The target is a response regulator receiver protein from Verrucomicrobiota, or possibly one domain of it.

Target sequence: MHNGGSFTVLLVEDDLNDIFLVKRAFKRAHIPNPLQIVTDGEEAIHYLRGDGKYADRNHFPLPCLIVMDIKMPRKTGFEVLEWIKHDAFMKRLPVVIVSSSDQPGDVDKAYEMGANAYMIKPVDFKAVEGLFTSITHYWGLECAKPQLEPAPV

Starting binder, a 94-residue minibinder: RRRRRRRRLSPEDREQVRLLRRALRRLRRRRGGPPPEIVDARRSPSGRRLIFEFRFKSNNFILYLMLPSFSSSSELRRRVDIDAKFIDSLARSR

Computed backbone of the complex, before any changes:
Amino acid sequence: MHNGGSFTVLLVEDDLNDIFLVKRAFKRAHIPNPLQIVTDGEEAIHYLRGDGKYADRNHFPLPCLIVMDIKMPRKTGFEVLEWIKHDAFMKRLPVVIVSSSDQPGDVDKAYEMGANAYMIKPVDFKAVEGLFTSITHYWGLECAKPQLEPAPV
Amino acid sequence: RRRRRRRRLSPEDREQVRLLRRALRRLRRRRGGPPPEIVDARRSPSGRRLIFEFRFKSNNFILYLMLPSFSSSSELRRRVDIDAKFIDSLARSR
């Protein structure tokens, strides 16, 4: 349903092919969460802070779930995660890392910075649909419980 | 091969692992097939979080799930049911 408002998913992803696959997965799986997309870490912070055009929270609602790749230009996913978890309000947002990186150091770093999950996936287009269906459903339960304040007027 | 990890889990942590494993078996029994494997359960280096590593044979997903500590057994049981449903849904995504 449109106007779910408080259960918007923010996807932070720089690869246009991956963005296309996620959009397609939402459509094919009938995922009810509104999907907002930013293409780099700096833009993710602007979105969450409500900078510029993102001040209009009717069009750019605060998310209840952030799904993020760690490798991005300008600001990495780790830099974004650090900003989120040091912000008094944003630190409550669940952050799911979805990455091709299997480096043990990346997983440990995400843990220490407060990520809620870190997923390593094989390259498989059909798996993307199942992945997003599962994570949006799971953290959708959390969206229904935690209240995120709308952006101030 | 070291078994140091078992000695560091609290009784509450071991109960959480046990409950989650039981819930996963219950869900998979209804559908058939083996449950997802809990490969490891350990405390983070800071000691504040319980980290589970799951491997999924059907799709080769690897999940590291970080769960907070709970002091209430009712909250723990409720959370375990939610977590088990999530993990089971990932096992089915082929």
């Amino acid at each position: 349903m449109h106007n779910g408002g408080s259960f918007t998913v923010l996807l932070v992803e720089d690869d246009l092919n991956d963005i296309f696959l996620v959009k397609r997965a939402f459509k094919r799986a009938h995922i009810p969460n509104p999907l907002q997309i930013v293409t780099d870490g700096e833009e993710a912070i602007h979105y969450l802070r409500g900078d510029g055009k993102y001040a209009d929270r009717n069009h750019f609602p605060l998310p209840c779930l952030i799904v993020m790749d760690i490798k991005m230009p300008r600001k990495t996913g780790f830099e974004v995660l650090e900003w989120i978890k040091h912000d008094a309000f944003m630190k409550r947002l669940p952050v799911v890392i979805v990455s091709s990186s299997d480096q043990p150091g990346d997983v440990d770093k995400a843990y220490e910075m407060g990520a809620n999950a870190y997923m390593i996936k094989p390259v498989d287009f059909k798996a993307v649909e199942g992945l997003f269906t599962s994570i949006t459903h799971y953290w959708g339960l959390e969206c229904a419980k935690p209240q995120l304040e709308p952006a101030p007027v | 091969r070291r078994r140091r990890r078992r000695r560091r889990l609290s009784p509450e942590d071991r109960e959480q692992v046990r409950l989650l494993r039981r819930a996963l078996r219950r869900l998979r029994r209804r559908r058939g097939g083996p449950p997802p494997e809990i490969v490891d359960a350990r405390r983070s280096p800071s000691g504040r979080r319980l980290i589970f590593e799951f491997r999924f044979k059907s799709n080769n997903f690897i999940l590291y799930l970080m769960l907070p500590s709970f002091s209430s057994s009712s909250e723990l049981r409720r959370r375990v049911d939610i977590d088990a449903k999530f993990i089971d849904s990932l096992a089915r995504s082929r």

The site spans a target helix carrying V107, D108, Y111 and E112, a strand from A117 to I120, and another helix carrying L131, S134, Y138 and E142. The binder's third strand pairs with the target strand, and its second helix lies along the latter helix. All structures and outcomes here are computed, with each effect judged from a predicted interface and none measured. Each candidate is compared with the template, the best design so far, and replacements always refer to the binder.

Q: What does R48S do in a binder loop?

A: Computed binding goes up, and this candidate becomes the template. The arginine has no lasting contact, and the serine only grazes target Y111. Nearby, binder S44 and R49 gain contacts with Y111 and G114, although binder Y64 leaves Y111. The smaller side chain may let the loop settle against the target.

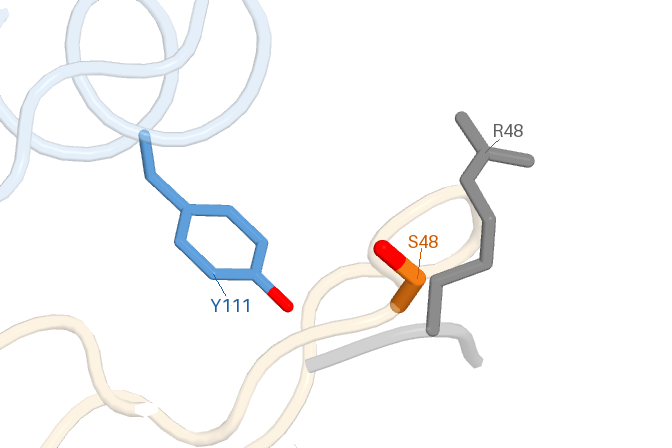
R48S beside target Y111, with the old side chain gray, the new one orange and target residues blue. Here and below, any dashes link polar atoms that lie close in one sampled model; some don't hold up in repeat predictions, and the text doesn't count them.

Q: How does F61L/Y64R fare on the third strand?

A: It underperforms in silico. Binder F61 rests against target P122, A127 and L131, whereas leucine only brushes I120. Arginine at 64 keeps the backbone pairing with target Y118 and adds a salt bridge to D108, but gives up side-chain packing with Y118. Lost aromatic contact may be the cost, though the two replacements cannot be judged separately.

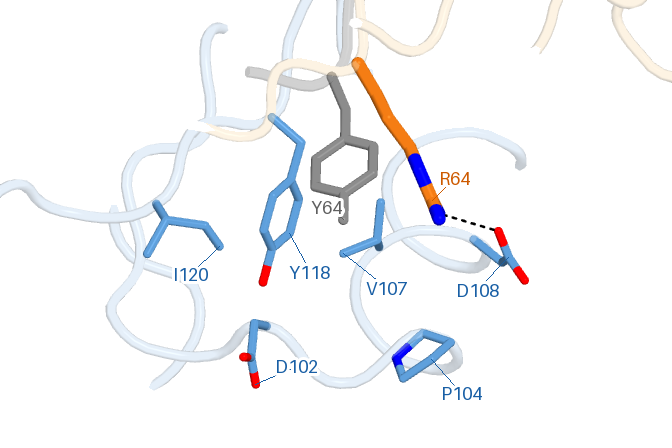
Y64R among target residues including V107, D108 and Y118.

Q: What follows from R42H on the first strand?

A: Predicted affinity decreases. The arginine forms a salt bridge with target D108, while histidine instead touches and hydrogen-bonds to Y111. Shorter and mostly uncharged, histidine appears to be a poor substitute opposite that acidic residue.

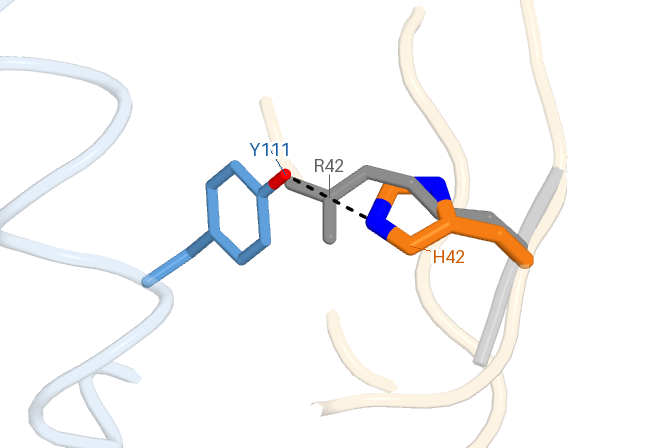
R42H near target Y111, with the earlier binder laid onto the new pose.

Q: What is the effect of L65I on the third strand?

A: The candidate ranks lower. The leucine lightly touches target N116, A117, Y138 and W139; with isoleucine, these contacts give way to a backbone hydrogen bond to Y111. Binder M66 also loses its backbone pairing with target N116. Branching close to the backbone may shift how the strand sits.

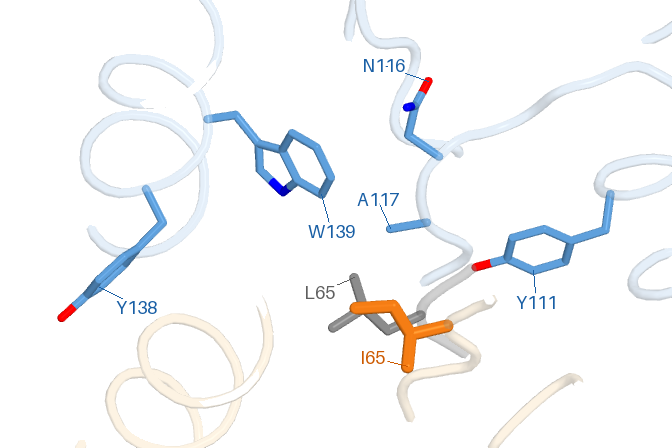
L65I with target Y111, N116, A117, Y138 and W139.

Q: And F86L, in the second helix?

A: Computed binding goes down sharply. The phenylalanine nestles against target S134, I135 and Y138, while the leucine variant cannot be placed reliably on the target. Both side chains are hydrophobic, so the size and flat face of the ring probably matter here.

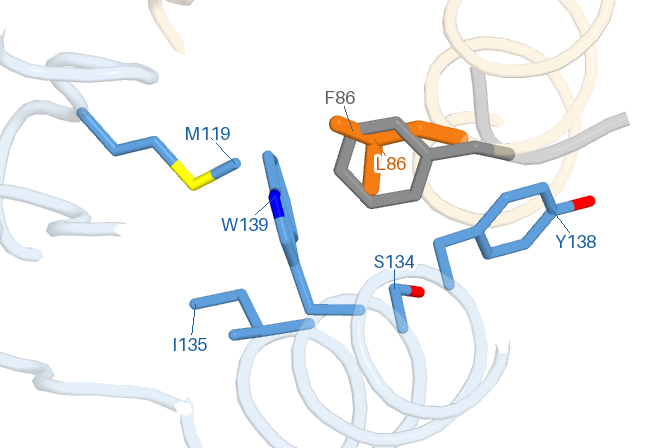
F86L with target M119, S134, I135, Y138 and W139.

Q: How does L67Y compare, on the third strand?

A: It ranks lower than the template. The leucine skims target Y138, and the tyrosine finds no consistent partner. Binder S44 and R49 lose contacts with target Y111 and G114 as others form nearby, so the larger ring may nudge the binder without adding packing of its own.

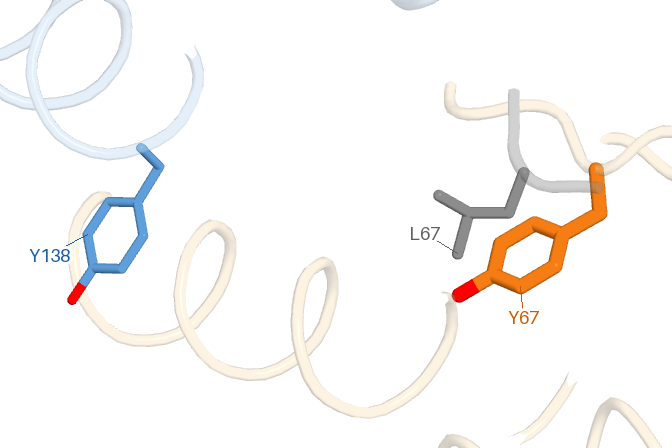
L67Y near target Y138.

Q: What happens with F61W?

A: Predicted affinity is essentially unchanged, and the template stays. Tryptophan keeps the phenylalanine's contacts with target P122, A127 and L131 and adds M119, while binder S44 and R49 lose contacts around Y111. This hydrophobic patch seems to accept a larger ring without rewarding it.

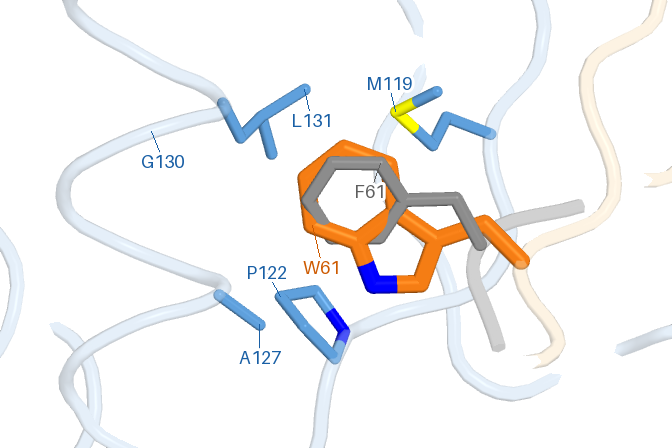
F61W with target M119, P122, A127, G130 and L131.

Q: What does M66F do on the third strand?

A: It outperforms the template in silico and is carried forward. The methionine lies against target Y111, N116 and A117. Phenylalanine retains these contacts and the backbone bond to N116, and also reaches V107, A110, A115 and Y118. A broad, rigid ring probably fills this largely hydrophobic space between helix and strand more completely.

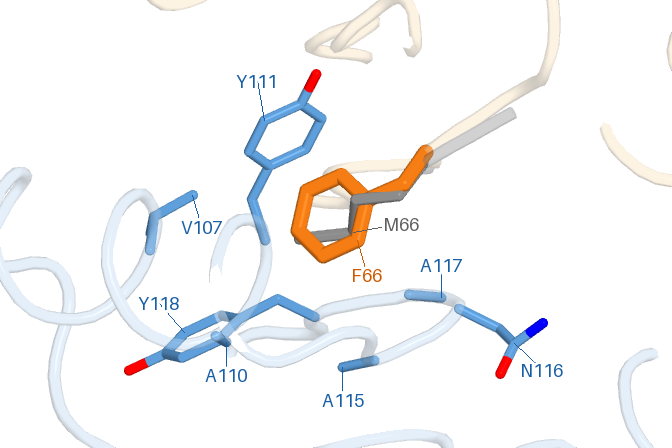
M66F among target V107, A110, Y111 and A115 through Y118.

Q: What comes of Y64P on the same strand?

A: Predicted affinity decreases steeply. The tyrosine touches target V107 and Y118 and pairs with the Y118 backbone; with proline, no dependable binding arrangement emerges. Proline lacks a backbone NH and fits poorly in strands, so it likely disrupts the pairing as well as removing the aromatic ring.

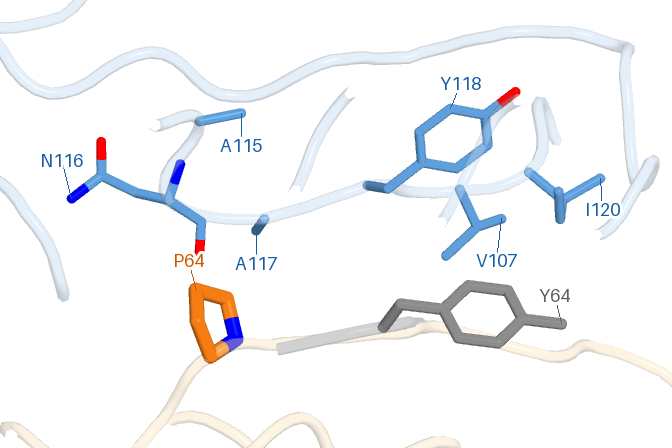
Y64P near target V107, Y118 and I120, with the variant laid onto the earlier design's pose.

Q: How does R79Q fare in the second helix?

A: It ranks about level, and the template is kept. The arginine hydrogen-bonds to target Y138 and forms a salt bridge with E142, whereas glutamine merely grazes Y138. Those polar bonds seem to add little overall, perhaps because the positive target K145 is also close.

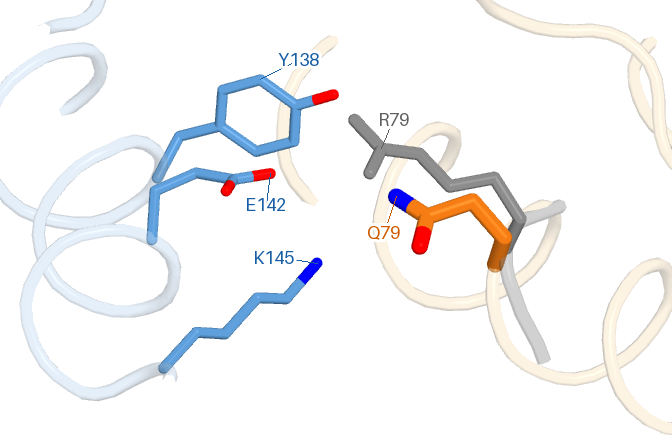
R79Q with target Y138, E142 and K145.

Q: What about L50P on the second strand?

A: The candidate ranks far lower. The leucine has only a faint contact with target Y111, which proline loses. Binder R49 also parts from target G114 and A115, and binder R79 from E142. So small a direct loss suggests that proline distorts the strand and the loop before it.

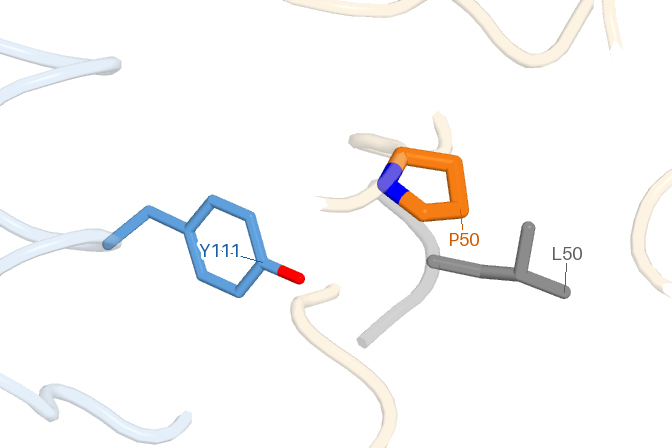
L50P near target Y111.

Q: What is the result of L90K in the second helix?

A: Computed binding goes down by a wide margin. The leucine sits against target L131 and S134, but lysine keeps only S134, and binder F86 loses contact with target W139. A charged side chain is probably ill suited to this hydrophobic spot.

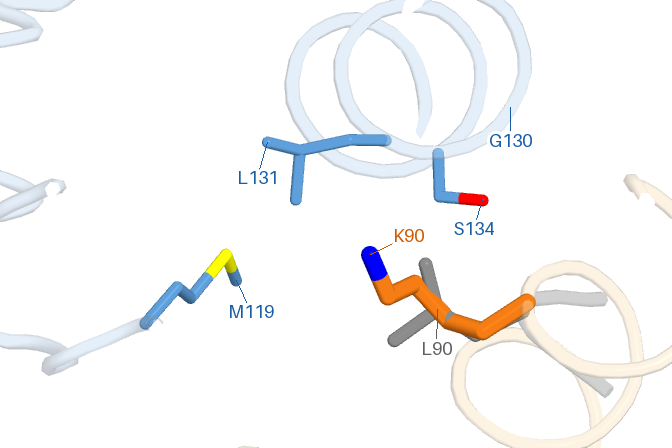
L90K with target M119, G130, L131 and S134.

Q: What does S44N/I51F do, in a loop and the second strand?

A: Predicted affinity increases, and both replacements enter the template. Asparagine keeps the serine's contact with target Y111 and adds a backbone hydrogen bond to it, plus a hydrogen bond to E112. Phenylalanine extends the isoleucine's reach from Y111 to V107. These gains plausibly outweigh lost contacts between binder R49 and Y111 and between the backbones of binder I62 and target I120. Neither replacement can be credited alone.

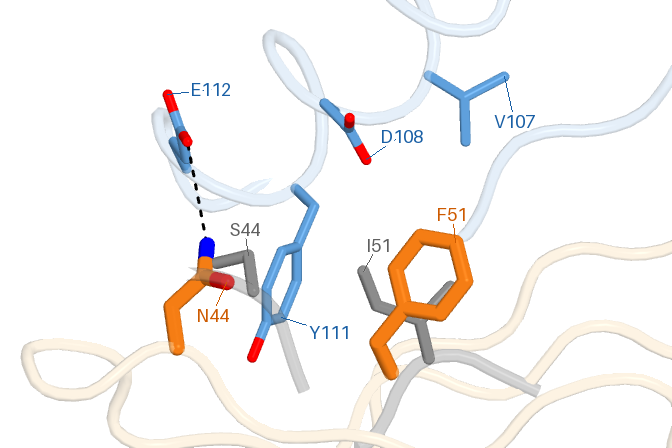
S44N/I51F with target V107, D108, Y111 and E112.

Q: How does F54Y compare, on the second strand?

A: It underperforms badly in silico. Neither ring makes sustained contact with the target, and the small shifts at binder R49 and F61 do not explain the drop. The added hydroxyl might disturb the binder's own core.

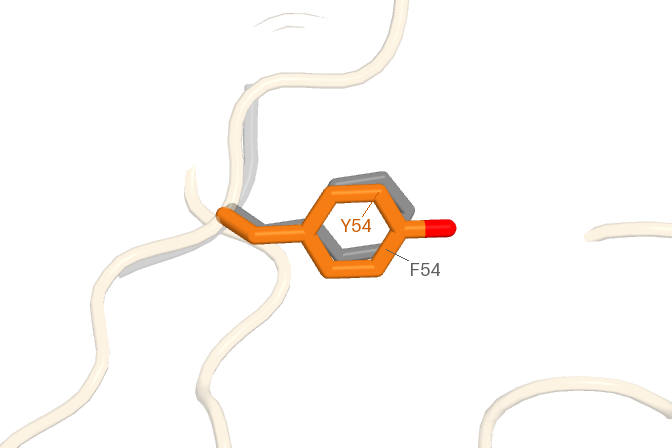
F54Y, with no target residue close enough to draw.

Q: What follows from F66Y?

A: Computed binding goes down. Tyrosine keeps the phenylalanine's contacts with target Y111 and A115 through Y118, and adds a hydrogen bond to the V107 backbone. That bond may not repay the cost of fitting a polar hydroxyl into a mostly nonpolar space.

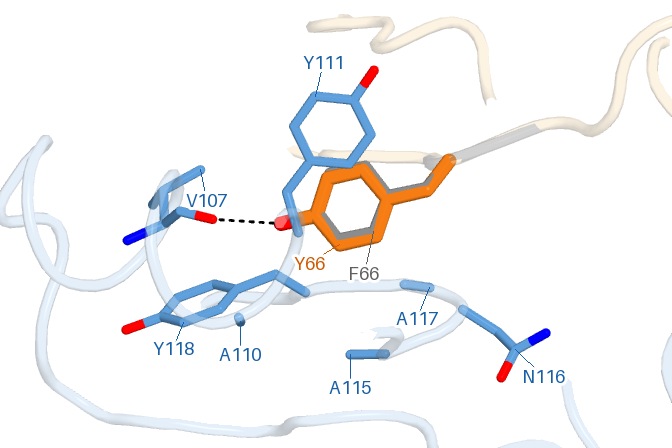
F66Y among target V107, A110, Y111 and A115 through Y118.

Q: What is the effect of R28A in the first helix?

A: Computed binding holds about steady, and the replacement is not adopted. Neither arginine nor alanine engages the target, consistent with a position that contributes little to the interface.

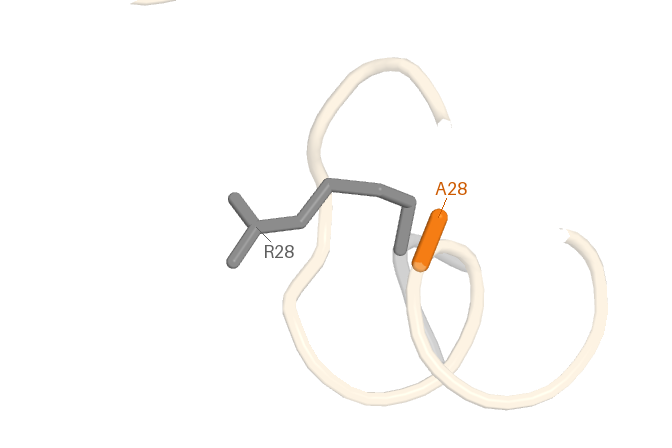
R28A, with no target residue near enough to show.

Q: What happens with R42I on the first strand?

A: The candidate ranks much lower. Isoleucine cannot form the arginine's salt bridge with target D108, and the model finds no convincing placement for the binder. Together with the histidine result, this suggests that the position benefits from a long, positive side chain.

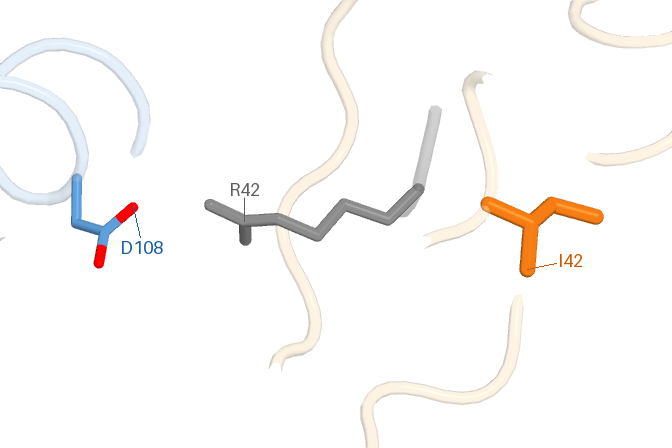
R42I beside target D108.

The best design overall carries S44N/R48S/I51F/M66F. It ranks far higher than the starting binder, and its interface is predicted with confidence.

Final sequence: RRRRRRRRLSPEDREQVRLLRRALRRLRRRRGGPPPEIVDARRNPSGSRLFFEFRFKSNNFILYLFLPSFSSSSELRRRVDIDAKFIDSLARSR

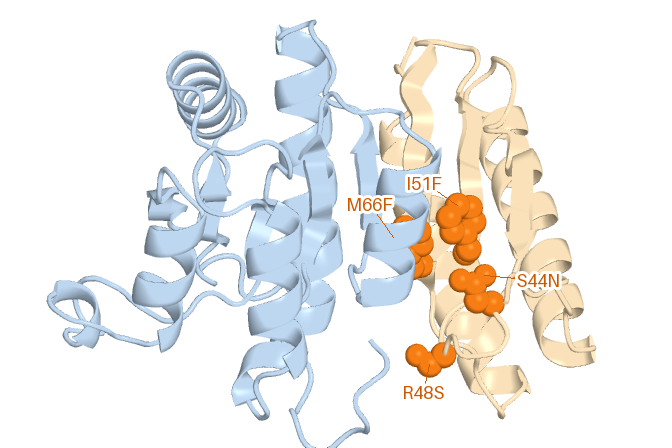
The final complex, with the target pale blue, the binder pale orange and side chains that differ from the start as orange spheres.

For this target, the predictions favor a binder strand whose backbone pairs with target N116 and Y118, through binder positions 66 and 64, with hydrophobic packing on both sides. On one side, phenylalanine at 66 does better than methionine or tyrosine against target Y111 and the strand. On the other, phenylalanine at 86 meets target I135 and Y138, and leucine at 90 meets L131. Leucine is preferred at binder 65 and 67, while 61 accepts phenylalanine or tryptophan.

Around the target helix bearing Y111, the predictions favor binder R42 opposite D108, serine over arginine at 48, and N44 with F51, tested only as a pair. Salt bridges are not equally valuable: the one to target D108 appears important, while the one to E142 appears dispensable.

The computed results argue against proline at binder strand positions 50 and 64, lysine at 90, shrinking the ring at 86, and adding a hydroxyl at 66 or 54, even though 54 lies away from the target.